Stepwise mutation of a 74-residue minibinder against a carrier domain-containing protein

The target was a carrier domain-containing protein from a Flavobacteriales bacterium, in the following sequence, which may be one domain of the whole protein: MSLNEVTLRERVRAALAPRLAEMGLTQADVGDGMSLTQSGVLDSFALMELIGGLEQALGVELDFEAIEPERITTVKGLASAFAQALAA
The starting minibinder, which served as the first template, was: MSLFETIIQIIKVAKRLAKRSDDEEFVETVEEILDDFEKEAEEAYEKGDEEGIKELMEELEEEIVLAFGDLFNN
Both the complexes described here and the verdicts on binding were computed from models; nothing was measured.

The first mutant combined I10R, L17I and F72A. It was strongly disfavored by the calculation, and the template was kept. In the template, I10 and L17 on the binder's first helix packed against the target's helical F45, M48 and E49 and against M48 and F64, respectively. F72, near the end of the binder's third helix, packed on T37, S44, L47, P69, I72 and T73. The mutant gave no reliable placement against the target, so its new contacts cannot be described. Putting a charge at position 10 while shrinking the aromatic side chain at 72 probably weakened nonpolar packing, but the three effects cannot be separated.

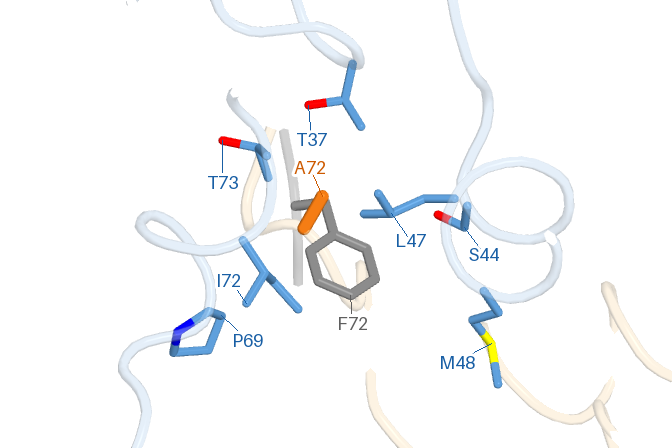
Close-up of F72A, with the old side chain in gray, the new one in orange and target residues including T37, L47, P69 and I72 in blue. These views use one predicted model apiece and draw its polar contacts as dashes; some don't hold up in repeat predictions, and the text doesn't count them.

The second mutant carried L17F, I64W and N73I. It was predicted to bind much worse than the template, which again stood. F17 still packed on the target's M48 and F64, and W64, on the third helix, kept the contacts of I64 with S44, F45 and M48 while adding a hydrogen bond to S44. In the loop after that helix, residue 73 made only marginal contact before and after. Elsewhere, the binder's I10 and A14 lost their packing on M48, and V65 lost its packing on D43. The larger aromatic side chains may have crowded their neighbors, though no single mutation can be blamed.

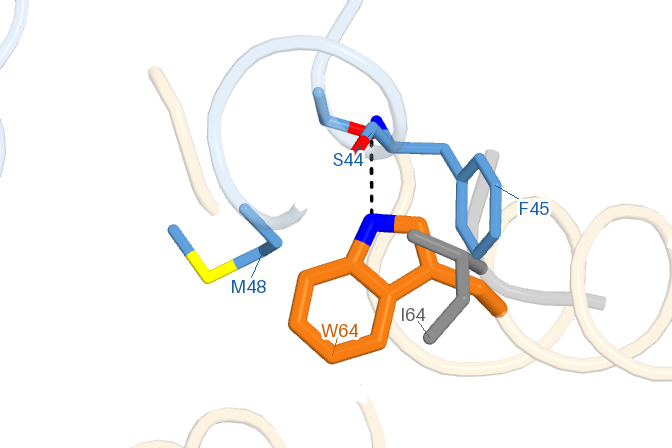
Close-up of I64W with the target's S44, F45 and M48.

F72L was tested alone. It was predicted to be beneficial, and it became part of the template. L72 retained the backbone hydrogen bond to the target's T37 and packed on S44, L47 and I72, but gave up the side-chain contacts of F72 with T37, P69 and T73. The smaller, still nonpolar leucine may suit this greasy patch better than the phenylalanine ring, although the contact list, which became shorter, does not itself explain the gain.

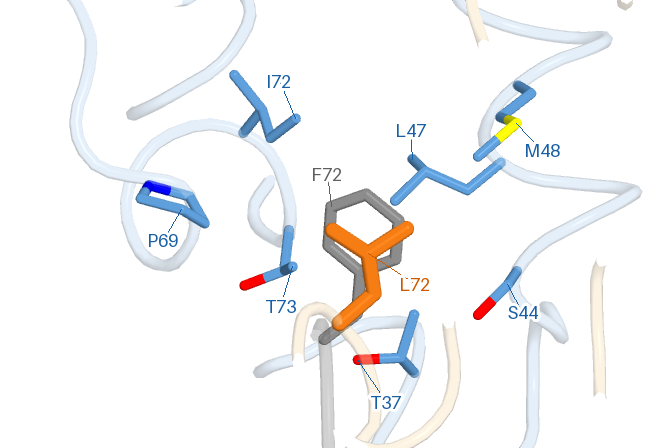
Close-up of F72L with target residues including T37, S44, L47 and I72.

R20E reversed a charge on the binder's first helix. The calculation rated it about level with the template, which was left unchanged. R20 had hydrogen-bonded to the backbone of the target's F64 and I67, formed a salt bridge with E68 and packed on F64, E65 and P69. E20 kept only the packing on F64 and E65. A negative side chain near acidic E65 and E68 would be expected to cost something, so the contacts do not explain the neutral result.

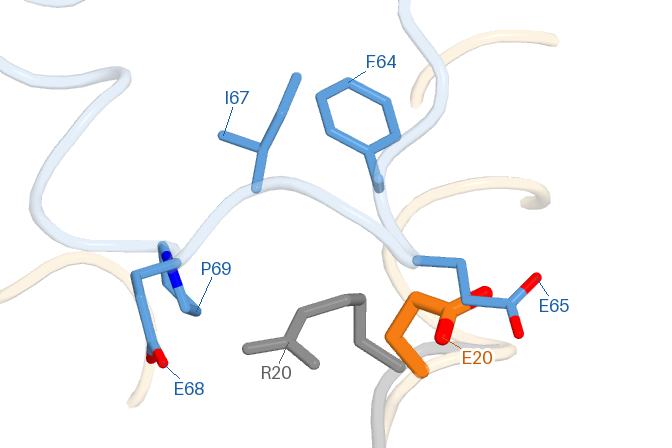
Close-up of R20E with target residues including F64, E65, I67 and E68.

I10W was also tested alone. It was predicted to be strongly deleterious, and the template stayed in place. W10 still packed on the target's F45, M48 and E49, and even gained a hydrogen bond to the backbone of F45. Around it, however, the binder's A14 lost its packing on M48, and Q9 lost a hydrogen bond to the backbone of G52. The likeliest reading is that tryptophan is too large for a site that isoleucine fills well.

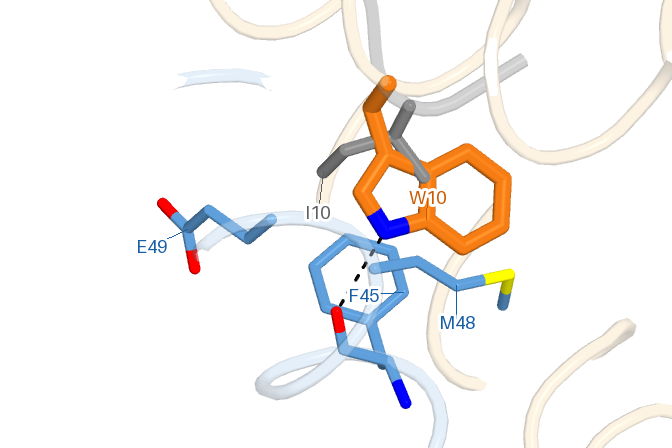
Close-up of I10W with the target's F45, M48 and E49.

R16M replaced a charged side chain in the middle of the binder's first helix. The mutant was predicted to bind far worse, so R16 was retained. R16 had formed salt bridges with the target's E55 and E61, hydrogen-bonded to the backbone of L62 and packed on E61 and F64; M16 kept only the packing on F64. The binder's K12 picked up a salt bridge with E61, but this did not rescue the prediction. Methionine cannot replace a positive charge between two acidic residues, which probably accounts for the loss.

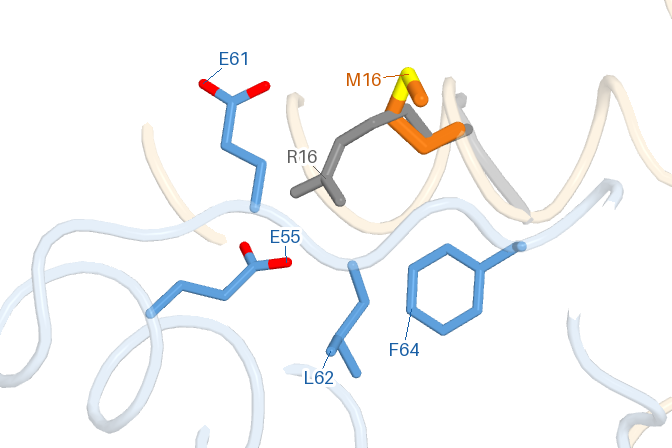
Close-up of R16M with the target's E55, E61, L62 and F64.

The next mutant joined R20Q, E61K and L72F. It was disfavored by the calculation, and the template was not updated. Q20 packed only on the target's F64, without the polar contacts of R20. On the third helix, E61 had sat close to the target's D43, like charge near like; K61 removed that clash but formed no salt bridge, and packed on F45 as before. F72 recovered its wider contacts with T37, P69 and T73. That wider packing evidently did not offset whatever was lost, and the three mutations cannot be told apart.

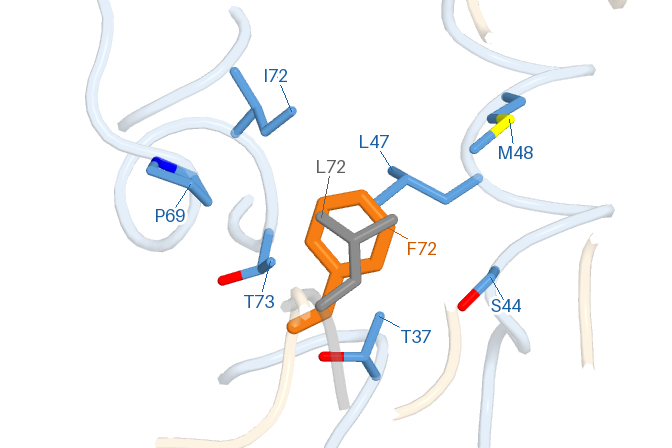
Close-up of L72F with target residues including T37, L47, P69 and I72.

M57K changed a residue at the start of the interface formed by the third helix. It was predicted to be neutral, and the template was retained. Both M57 and K57 packed on the target's F45, and the lysine added a salt bridge with E49. Small rearrangements elsewhere, including the loss of R20's packing on E65, may have balanced that added attraction.

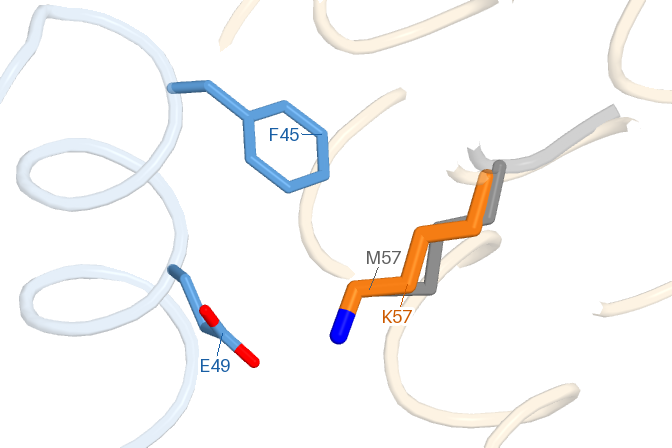
Close-up of M57K with the target's F45 and E49.

M1P, R20Q and E61R were then introduced together. This mutant was favored by the calculation, and all three mutations entered the template. P1, in the loop at the binder's start, made only marginal contact with the target's Q56, on which M1 had packed. Q20 kept the hydrogen bonds to the backbone of F64 and I67 but lost the salt bridge with E68. R61 packed on F45, as E61 had, and formed a salt bridge with D43. Replacing a like charge with an opposite one beside D43 is a plausible source of the gain, but the mutations were not tested separately.

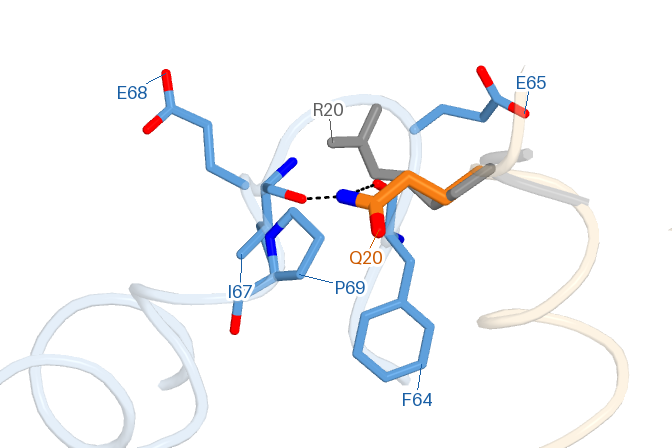
Close-up of R20Q with target residues including F64, I67, E68 and P69.

L60F, R61L and V65K all fell on the third helix. Together they were predicted to bind much worse than the template, which was kept. F60 packed on the target's F45 just as L60 had. L61 also held on to F45 but lost the salt bridge with D43, while K65 formed a new one with the same aspartate. The charge partner for D43 was therefore moved rather than lost, and the contacts do not show why the penalty was so large.

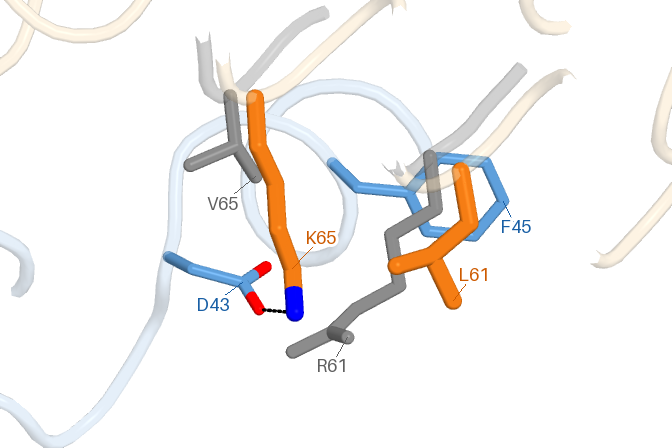
Close-up of V65K and R61L with the target's D43 and F45.

L71A trimmed a side chain near the end of the third helix. The prediction was essentially unchanged, and L71 remained in the template. L71 had packed on the target's P69, which A71 scarcely reached. This single contact at the edge of the interface probably contributes little.

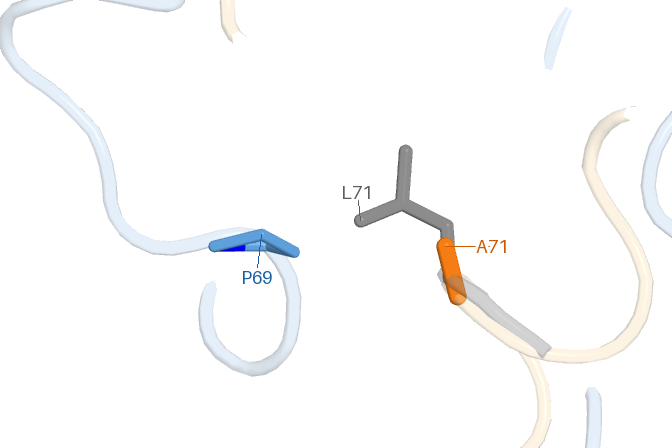
Close-up of L71A with the target's P69.

N73D placed a negative charge in the loop that follows the third helix. It too was predicted to be neutral, and the template was unaltered. Both N73 and D73 packed on the target's Q38, a polar, uncharged residue that should tolerate either side chain.

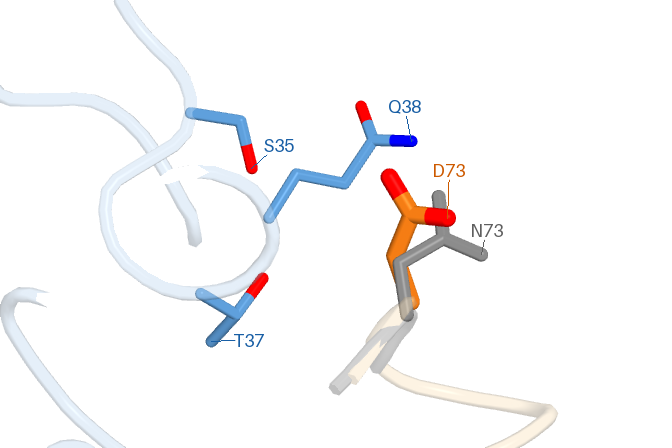
Close-up of N73D with target residues including T37 and Q38.

R61K, L71F and N73D were combined next. The mutant was strongly disfavored, and the template stood. K61 still packed on the target's F45 but lacked the salt bridge that R61 made with D43. F71 packed on P69, as L71 had, and D73 made only slight contact with T37, Q38 and S44. Since N73D alone had been neutral, the trouble more likely arose from R61K, L71F or the combination.

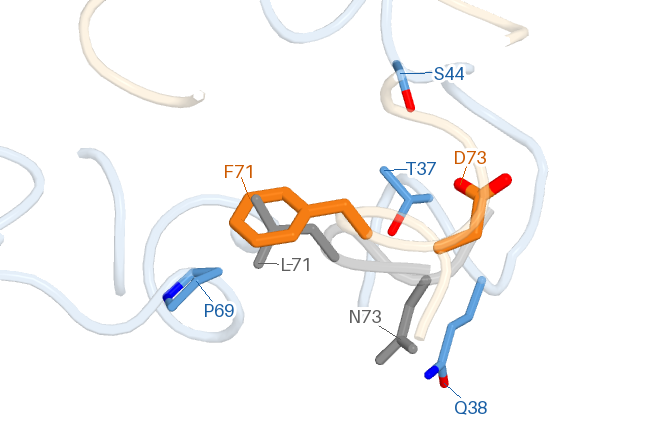
Close-up of N73D and L71F with the target's T37, Q38, S44 and P69.

K12S, F37Y and L72F followed. This mutant scored on a par with the template and was not carried forward. Neither K12, on the first helix, nor F37, on the second, had a steady contact with the target, and their replacements gained little or nothing. F72 again packed more widely than L72, touching T37, P69 and T73 as well as S44, L47 and I72. The additional aromatic contact was not matched by any predicted improvement.

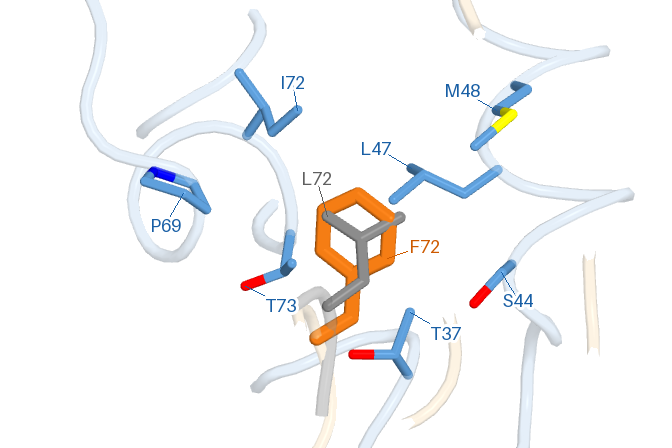
Close-up of L72F with target residues including T37, S44, P69 and T73.

V65N put a polar side chain on the third helix. The calculation saw no real difference, and V65 was kept. V65 had packed on the target's D43; N65 did the same and added hydrogen bonds to D43 and to the backbone of S44 and F45. Burying a more polar side chain may have cost about as much as these bonds returned.

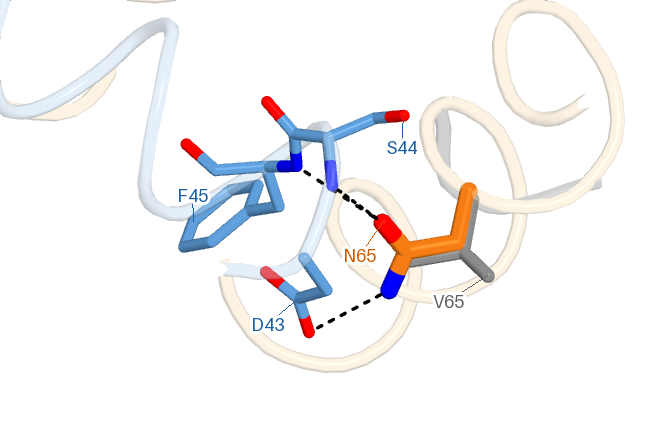
Close-up of V65N with the target's D43, S44 and F45.

The last mutant held R61K, L72F and N73D. It was predicted to bind worse than the template, which therefore remained. K61 once more lacked a salt bridge with the target's D43, F72 spread over T37, S44, L47, M48, P69, I72 and T73, and D73 barely met T37 and Q38. The loss of the charge pair at D43 may have mattered, but the combination does not prove it.

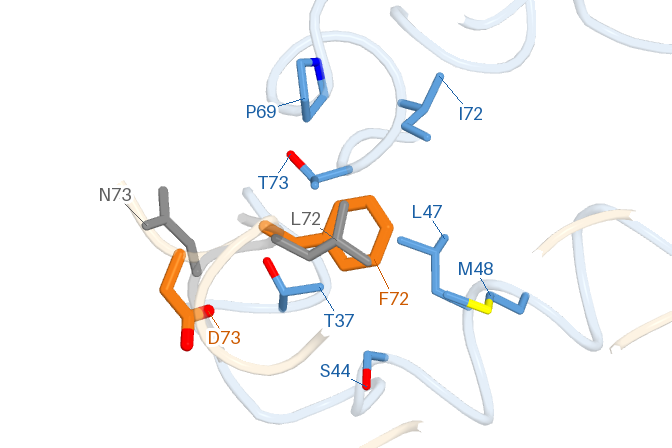
Close-up of L72F and N73D with target residues including T37, M48, P69 and I72.

The best design overall was thus the template holding M1P, R20Q, E61R and F72L, predicted to bind better than the starting minibinder: PSLFETIIQIIKVAKRLAKQSDDEEFVETVEEILDDFEKEAEEAYEKGDEEGIKELMEELREEIVLAFGDLLNN

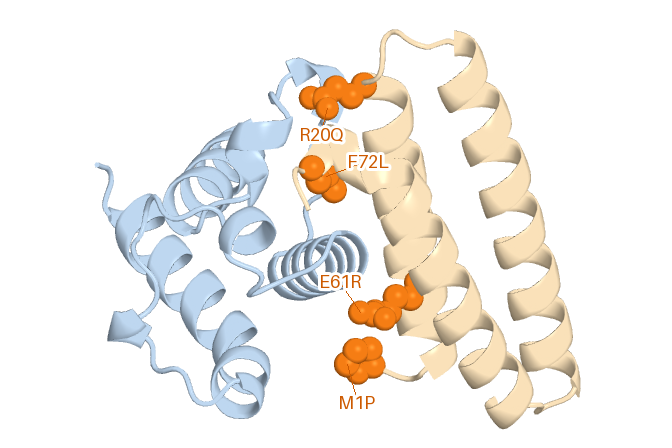
The whole final complex, with the target in pale blue, the binder in pale orange and the side chains that differ from the start shown as orange spheres.

Taken together, the predictions favor a binder that sets a nonpolar face against the target's F45, M48, F64, L47 and I72 and places positive charge beside its acidic residues. The clearest evidence comes from single mutations. Position 10 favors a medium-sized nonpolar side chain such as isoleucine, and tryptophan there is best avoided. Position 16 favors arginine, which can reach both E55 and E61. Position 72 favors leucine over phenylalanine, although phenylalanine returned without penalty in one combination.

Other lessons are less certain. Arginine at position 61, paired with D43, appeared in the favored combination, whereas lysine and leucine there appeared only in disfavored ones, always alongside other mutations. Larger aromatic side chains at 17, 60, 64 and 71 likewise occurred only in disfavored combinations, so they call for caution. Positions 20, 57, 65, 71 and 73 each accepted at least one single mutation with little predicted change, which makes them reasonable places to adjust other properties. Finally, added contacts were a poor guide by themselves: W10, K57, N65 and F72 all gained some without any predicted benefit.